# Reading the interface of a minibinder and a phosphatase-domain protein

The starting design is an 86-residue minibinder that rests two helices and the loop between them against its target, a phosphotyrosine protein phosphatase I domain-containing protein from Actinomycetes. Every structure and outcome here is predicted by computation rather than measured.

Target sequence: MAKRVVFVCTQNSARSQLAAAIWSRRSQVPVASAGTQPVRRIHPRALKVARRHGLDPVDWRTAHLSDVVRRGDLLIAVCDNAYEHLLPEQRPRLHWSIPDPAPADTDAAFEAAYTDIANRVERLAPTLSPEAARSTR

Starting design: QKKKKMSFFVPSKSIDVKEELKKAKDFNKDIKKKSSDPAISDLDFDFGDSDSEEDVELFLAILKSLKPKETKTKDGYTYELTIKVQ

Predicted structure:
């Protein structure tokens, strides 16, 4: 199994940050996040929805994919992007098409994104843990 | 409105990686064609160009995350998904 999960989106300012934080609360499998074109700041509504759900975003920062990804990482895209131009080890293996909440720029849109991500993390995180011993090797 | 059952068999002994990957790719394609269930999008998995045991293991982890009905037999495990067809 992968030693670490990396959530990827374009800007690394909302969906991938939320995904990493939610993952970190529900799994001991290490996690990071990155962007293909990271922006300078975390989106204010991403900070707000995170705090409302008891996450602590004080150390969230954006980072470029090439500065974060290591060999053996499992990359999960949380947005719809074209990734075929990247090196094979930098291409996401899973694609969660989470609608971008930024254009709507409302608390409801960010809450919906949070909920969608949280549901997917709840399903996947237990199966990537070491106790998934029934997997055939 | 209708529900269909789709099953994936995993042998309990030695794995032919190429055979298991082909089965996984076919299963993934078939379920995407038949299902409108948003949770099935978790199986939107990019199989690499090389046949690797890690891809088999990841596919199985994602399949199990969907809480399939697991039936253990002498020869292995069968994982059954009930999906919505709309």
């Amino acid at each position: 199994m992968a030693k670490r999960v990396v959530f990827v989106c374009t800007q690394n300012s909302a969906r991938s940050q939320l995904a990493a934080a939610i993952w970190s609360r529900r799994s001991q499998v290490p996690v990071a996040s990155a962007g293909t074109q990271p922006v300078r700041r975390i989106h204010p509504r991403a900070l707000k929805v995170a705090r409302r759900h008891g996450l602590d975003p004080v150390d969230w920062r954006t980072a470029h994919l090439s500065d974060v990804v290591r060999r053996g990482d499992l990359l999960i895209a949380v947005c719809d992007n074209a990734y075929e131009h990247l090196l094979p080890e930098q291409r996401p293996r899973l694609h969660w098409s989470i609608p971008d909440p930024a254009p709507a720029d409302t608390d409801a849109a960010f809450e919906a994104a949070y909920t969608d991500i949280a549901n997917r993390v709840e399903r996947l995180a237990p199966t990537l843990s070491p106790e998934a011993a029934r997997s055939t090797r | 409105q209708k529900k269909k059952k789709m099953s994936f068999f995993v042998p309990s002994k030695s794995i032919d990686v190429k055979e298991e990957l082909k089965k996984a790719k076919d299963f993934n394609k078939d379920i995407k064609k038949k299902s409108s269930d948003p949770a099935i999008s978790d199986l939107d998995f990019d199989f690499g160009d090389s046949d690797s045991e890690e891809d088999v293991e990841l596919f199985l982890a994602i399949l199990k995350s969907l809480k399939p009905k697991e039936t253990k037999t002498k020869d292995g495990y069968t994982y059954e998904l009930t999906i919505k067809v709309q």

On binder helix 2, Ser41 hydrogen-bonds to target Arg120, and Asp42 forms salt bridges with target Arg120 and Arg123. The binder loop from Asp44 to Asp46 pairs backbone to backbone with target His95 and Arg93. Binder helix 3 lies across target Leu74, Leu94, Arg123, Leu124 and Thr127, with its Asp55 bridging to target Arg93.

Each trial makes swaps in the best binder so far, called the template, and is judged against it.

## Helix 3 and the periphery

What comes of glutamate in place of Ile15 and lysine in place of Asp26, where neither original residue holds a steady target contact?

The variant scores level with the template, which is kept. The new side chains find no lasting partners either, probably explaining why the altered charges matter so little.

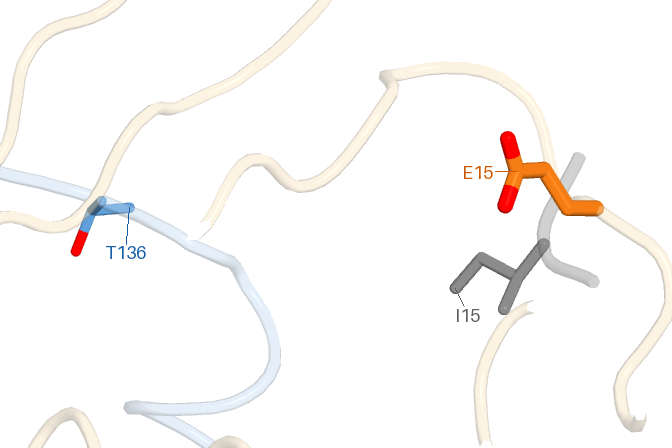
Glutamate in place of Ile15 near target Thr136, with the old side chain gray, the new one orange and target residues blue. Throughout, dashed lines are the polar contacts of just the one model drawn; some don't hold up in repeat predictions, and the text doesn't count them.

Binder Ser65 nestles against target Arg123, Leu124 and Thr127. How does tyrosine fare in its place?

It underperforms in silico and is dropped. No reliable bound arrangement emerges, so new contacts cannot be read, but an aromatic ring may be too bulky for the space serine occupies.

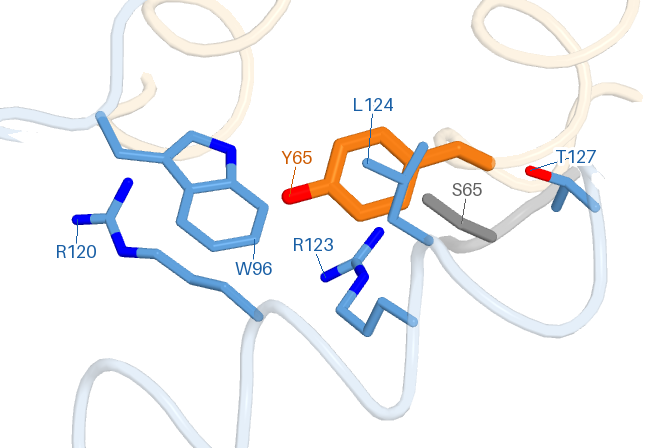
Tyrosine in place of Ser65, among target Trp96, Arg120, Arg123, Leu124 and Thr127.

What about serine in place of Asp55, the salt-bridge partner of target Arg93, with glutamine in place of Glu70, which has no steady contact?

The result is about even, and the template stands. Neither new residue engages the target. The binder shifts, losing some loop contacts with target Arg93 while its Asp44 gains hydrogen bonds to target Tyr83 and His95, which may offset the missing bridge.

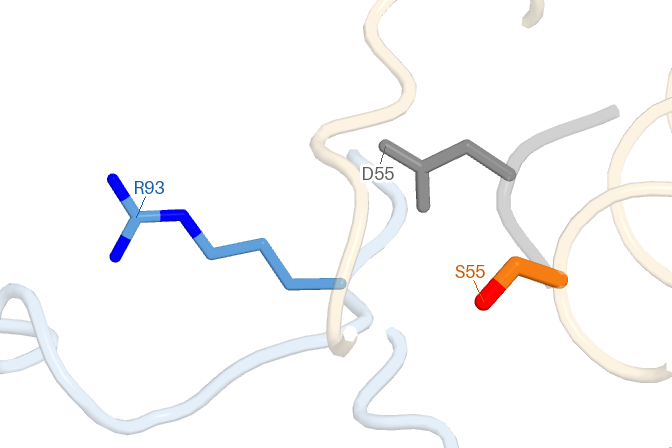
Serine in place of Asp55, beside target Arg93.

Binder Ile62 leans on target Leu94, a helical turn from where binder Ser65 meets the target helix. What follows from leucine in place of Ile62 and arginine in place of Ser65?

The pair scores far below the template and is discarded. The binder cannot be placed with confidence. Crowding and repulsion between the new arginine and target Arg123 are plausible, although this trial cannot separate the swaps.

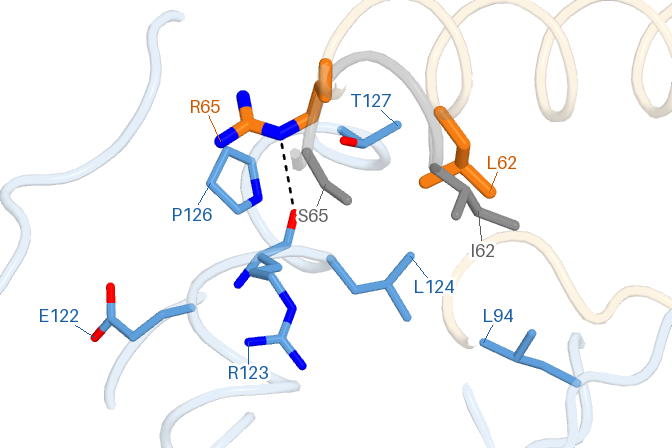
Arginine in place of Ser65 and leucine in place of Ile62, with target Leu94, Arg123, Leu124 and Thr127.

Neither Ile15 nor Tyr77 of the binder touches the target consistently. What does leucine in place of each do?

The prediction hardly moves, so the template is unchanged. Both leucines also lack steady contacts, suggesting that these positions contribute little in this arrangement.

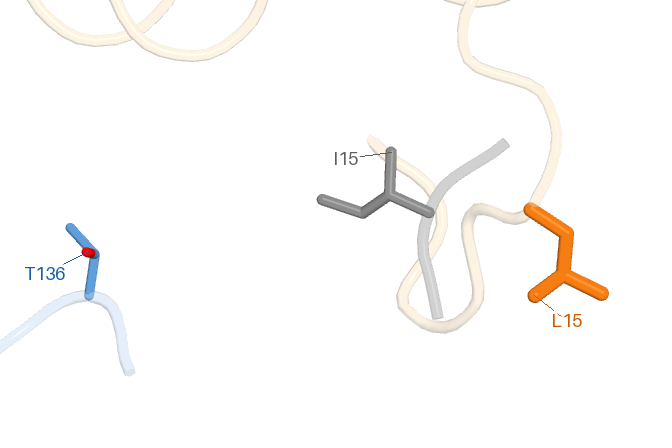
Leucine in place of Ile15, near target Thr136.

## Around the target's Arg123 and Arg93

Binder Ala39 only grazes target Arg123, and binder Glu70 has no regular partner. How does the design respond to isoleucine in place of Ala39 and aspartate in place of Glu70?

It outperforms the template in silico, and both swaps carry forward. Binder Ile39 rests on target Arg123, whose hydrocarbon stem can suit a larger nonpolar neighbor, while binder Asp70 remains unengaged. Elsewhere, binder Val10 and Tyr77 close against target Arg137, and binder Glu20 forms a salt bridge with it. Either patch could underlie the gain, and neither swap is tested alone.

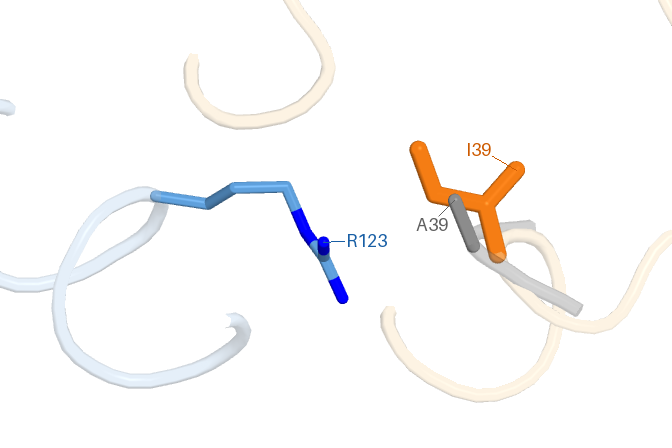
Isoleucine in place of Ala39, beside target Arg123.

Binder Asp42 pairs with target Arg120 and Arg123, and binder Asp55 with target Arg93. What is the effect of phenylalanine in place of Asp42 and asparagine in place of Asp55?

The combination is expected to hurt badly and is rejected. Binder Phe42 lies against the same arginines without balancing their charge, Asn55 hydrogen-bonds to target Arg93, and binder Ile39 loses its contact. Since an earlier trial tolerates a neutral residue at position 55, the lost charge at 42 is the likelier cause.

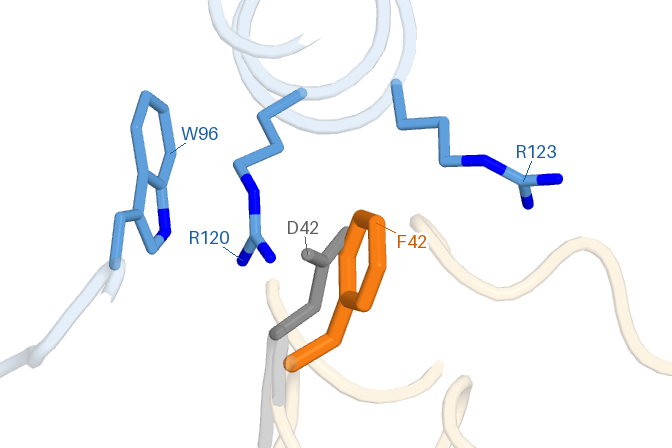
Phenylalanine in place of Asp42, with target Trp96, Arg120 and Arg123.

Binder Ile39 presses on target Arg123, while binder Asp46 pairs with the backbone of target Arg93 and hydrogen-bonds to target His95. Where do valine in place of Ile39 and arginine in place of Asp46 leave the design?

It scores below the template, and neither swap is kept. The shorter valine scarcely reaches target Arg123. The arginine preserves the backbone pairing but brings positive charge close to target Arg93. Binder Ser41 also loses its bond to target Arg120, and Asp42 its bridge to target Arg123. Looser packing and repulsion may both contribute.

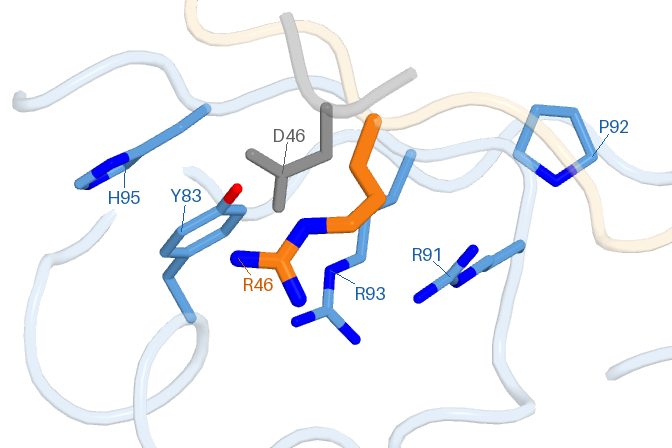
Arginine in place of Asp46, with target Tyr83, Arg91, Pro92, Arg93 and His95.

In this template, Ser65 sits against target Arg123 and Leu124. What happens with arginine in place of Ser65 as the only swap?

The variant underperforms severely in silico and is set aside. It yields no trustworthy placement. Together with the tyrosine result, this suggests that the position needs a small side chain, with positive charge perhaps an added burden.

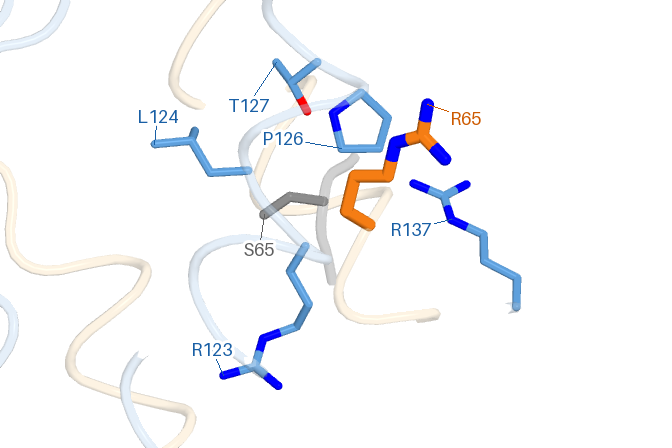
Arginine in place of Ser65, among target Arg123, Leu124, Pro126, Thr127 and Arg137.

## Helix 1, the loop and the target's tail

How does glutamine in place of Asn28, a helix 1 residue without a steady target contact, compare?

It scores above the template and is carried forward. The glutamine makes no lasting contact either, and some binder loop contacts with target Leu94 and His95 fade. The contacts do not explain this gain.

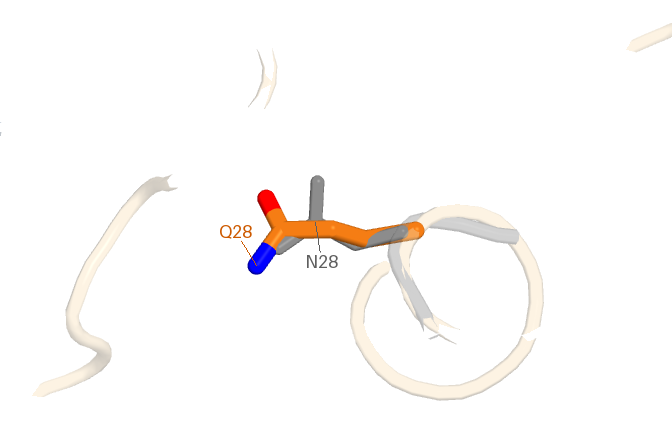
Glutamine in place of Asn28, with no target residue near enough to draw.

Binder Phe45 lies on target Arg93, and binder Lys64 just brushes target Thr127, Thr136 and Arg137. What do tryptophan in place of Phe45 and arginine in place of Lys64 bring?

They put the design far below the template, which stays. The tryptophan still meets target Arg93, and the arginine rests on target Thr127 and bonds to its backbone. However, binder Val10, Glu20 and Tyr77 all release target Arg137, a loss at the target's tail that may outweigh the new bond.

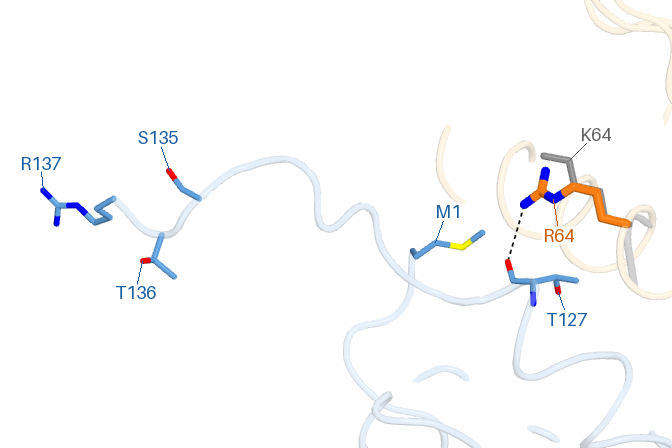
Arginine in place of Lys64, with target Met1, Thr127, Thr136 and Arg137.

Binder Asp44 now only skims target Arg93, Leu94 and His95, and binder Tyr79 has a glancing contact with target Arg137. What results from leucine in place of Asp44 and glutamate in place of Tyr79?

These swaps are expected to hurt greatly and are not adopted. No dependable complex is predicted. The loop may prefer a polar residue, or the tyrosine may support the binder's fold, but such faint original contacts cannot settle the cause.

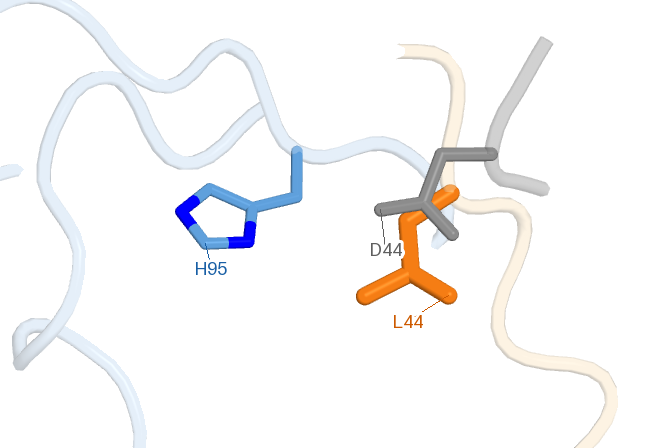
Leucine in place of Asp44, beside target His95.

What about serine alone in place of Lys64, with its light touch on target Thr127, Thr136 and Arg137?

It underperforms by a wide margin in silico, so lysine remains. The serine settles against target Thr127, while binder Val10 and Glu20 lose target Arg137. Both replacements at position 64 coincide with that loss, suggesting that lysine indirectly helps position the target's tail.

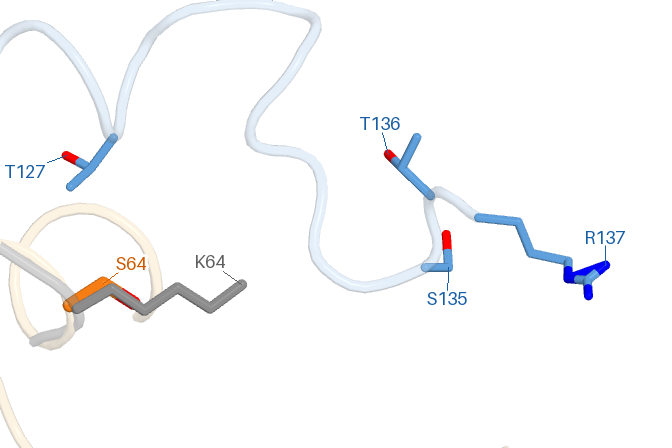
Serine in place of Lys64, with target Thr127, Ser135, Thr136 and Arg137.

## The binder's strands, helix 3 and the adjoining loop

Binder Val10 touches target Arg137, and binder Leu58 fits against target Leu74. How do alanine in place of Val10 and phenylalanine in place of Leu58 perform?

The variant scores far below the template and goes no further. Its position on the target is uncertain. Alanine may offer too little surface, or phenylalanine may overfill a space suited to leucine.

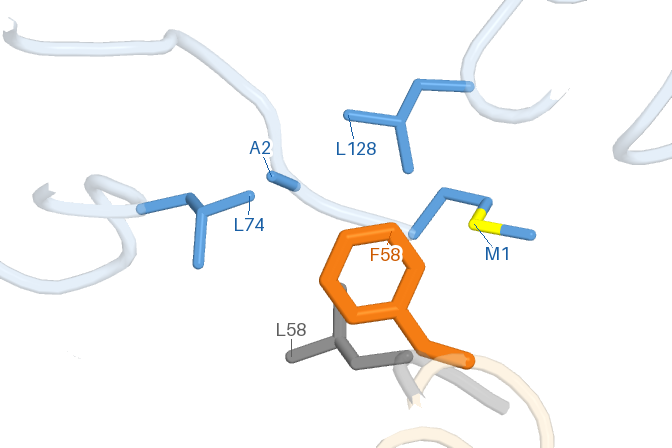
Phenylalanine in place of Leu58, overlaid on the template's pose, with target Met1, Ala2, Leu74 and Leu128.

Binder Asp51 has no steady partner, whereas binder Tyr77 now lies against target Arg137. What follows from glutamate in place of Asp51 and threonine in place of Tyr77?

The pair is expected to help, and this variant becomes the template. Binder Glu51 stays unengaged, while Thr77 hydrogen-bonds to the backbone of target Arg137. A short hydroxyl-bearing side chain may secure the chain end better than a large ring, though the credit cannot be assigned to one swap.

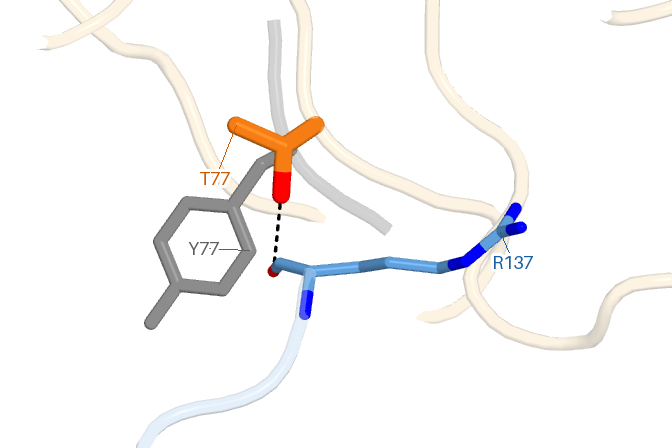
Threonine in place of Tyr77, beside target Arg137.

Binder Asp55 bridges to target Arg93, and binder Glu57 hardly reaches target Met1. What comes of tryptophan in place of Asp55 and leucine in place of Glu57?

The design falls far below the template and is dropped. The tryptophan meets target Pro92, and the leucine meets target Thr136 and Arg137. The binder loop picks up target Arg91 and Pro92, but binder Phe45 loses target Arg93, and binder Val10 and Glu20 lose target Arg137. The new hydrophobic contacts seem to displace more useful ones.

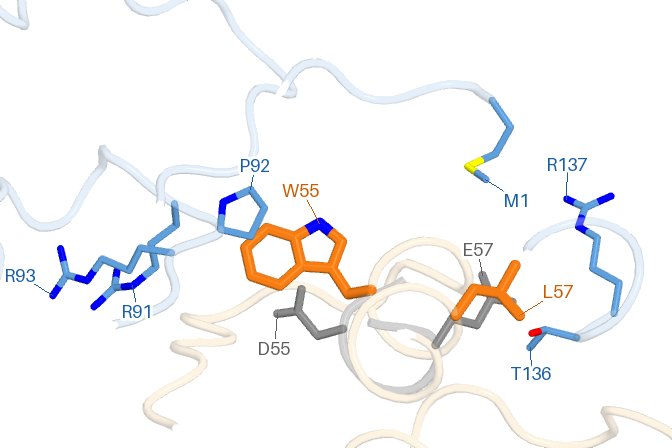
Leucine in place of Glu57 and tryptophan in place of Asp55, with target Met1, Pro92, Arg93, Thr136 and Arg137.

Binder Phe45 rests on target Arg93, and binder Ala61 meets target Thr127 through both packing and a backbone hydrogen bond. How do methionine in place of Phe45 and glycine in place of Ala61 fare?

They underperform heavily in silico, leaving the template as it is. Glycine keeps the bond but lacks a methyl group to pack. Methionine turns to target Leu94, binder Asp46 gains salt bridges with target Arg91 and Arg93, and binder Asp55 loses its own. A more flexible helix or the rearranged loop could be responsible.

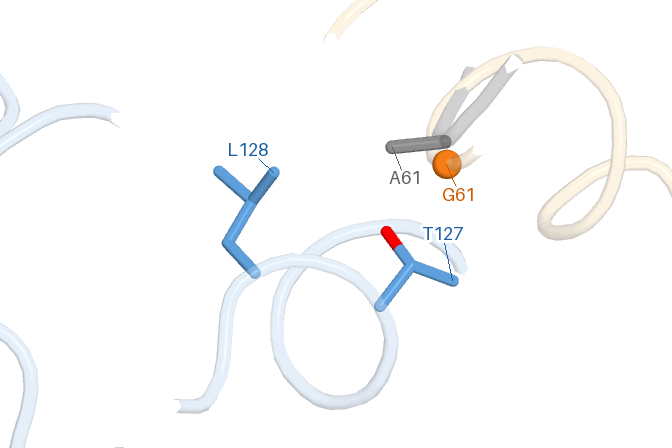
Glycine in place of Ala61, with target Thr127 and Leu128.

Binder Pro11 makes a backbone hydrogen bond to target Arg137, and binder Asp46 packs and bonds with target Arg93. What does leucine in place of each do?

The variant scores below the template and is not retained. Both leucines preserve those contacts, and binder Leu60 gains one with target Arg137, so the contacts do not explain the decline. As with arginine at position 46, removing negative charge near target Arg93 may be costly.

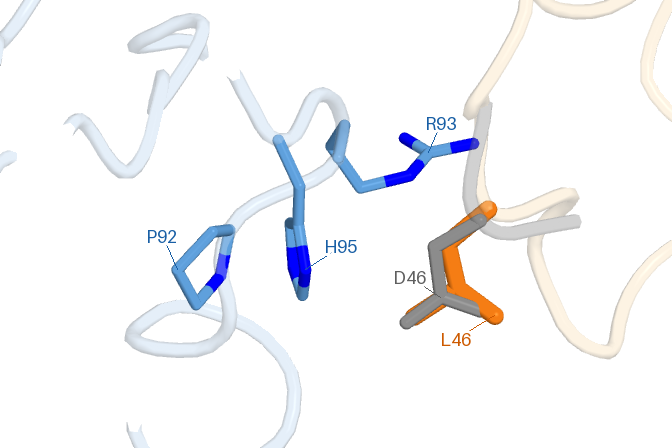
Leucine in place of Asp46, with target Pro92, Arg93 and His95.

## The whole interface

The best design carries isoleucine in place of Ala39, aspartate in place of Glu70, glutamine in place of Asn28, glutamate in place of Asp51 and threonine in place of Tyr77. It scores far above the starting design, and its interface is predicted with confidence.

Final design: QKKKKMSFFVPSKSIDVKEELKKAKDFQKDIKKKSSDPIISDLDFDFGDSESEEDVELFLAILKSLKPKDTKTKDGTTYELTIKVQ

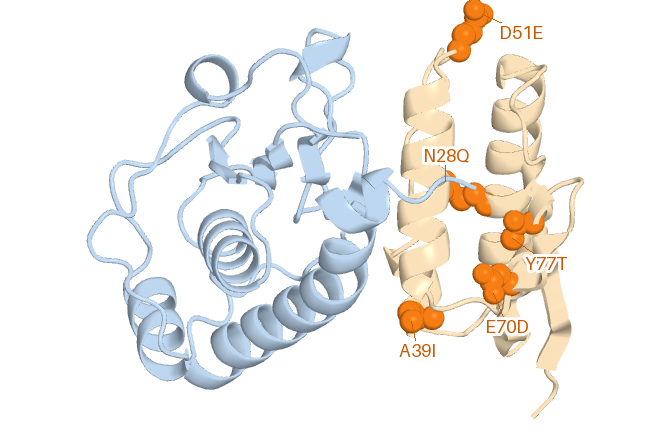
The whole final complex, with the target pale blue, the binder pale orange and side chains that differ from the start as orange spheres.

The predictions favor a binder that meets this target's arginines with negative charge and nonpolar packing. On helix 2, that means Asp42 facing target Arg120 and Arg123, supported by Ser41 and Ile39. In the binder loop, it means backbone pairing with target Arg93 and His95, with Phe45 flanked by aspartates. The salt bridge from binder Asp55 appears more dispensable.

Along binder helix 3, the favored side chains are modest in size: aliphatic Leu58 and Ile62 against target Leu74 and Leu94, and small Ala61 and Ser65 against the target helix. Target Arg137 is held by binder Val10, Pro11, Thr77 and the acidic Glu20 and Glu53, and binder Lys64 is worth keeping despite its faint contacts.

The clearest thing to avoid is a large side chain at binder position 65. Paired swaps also argue, less directly, against removing the acids at binder positions 42 and 46, and against trading the hold on target Arg137 for new contacts nearby.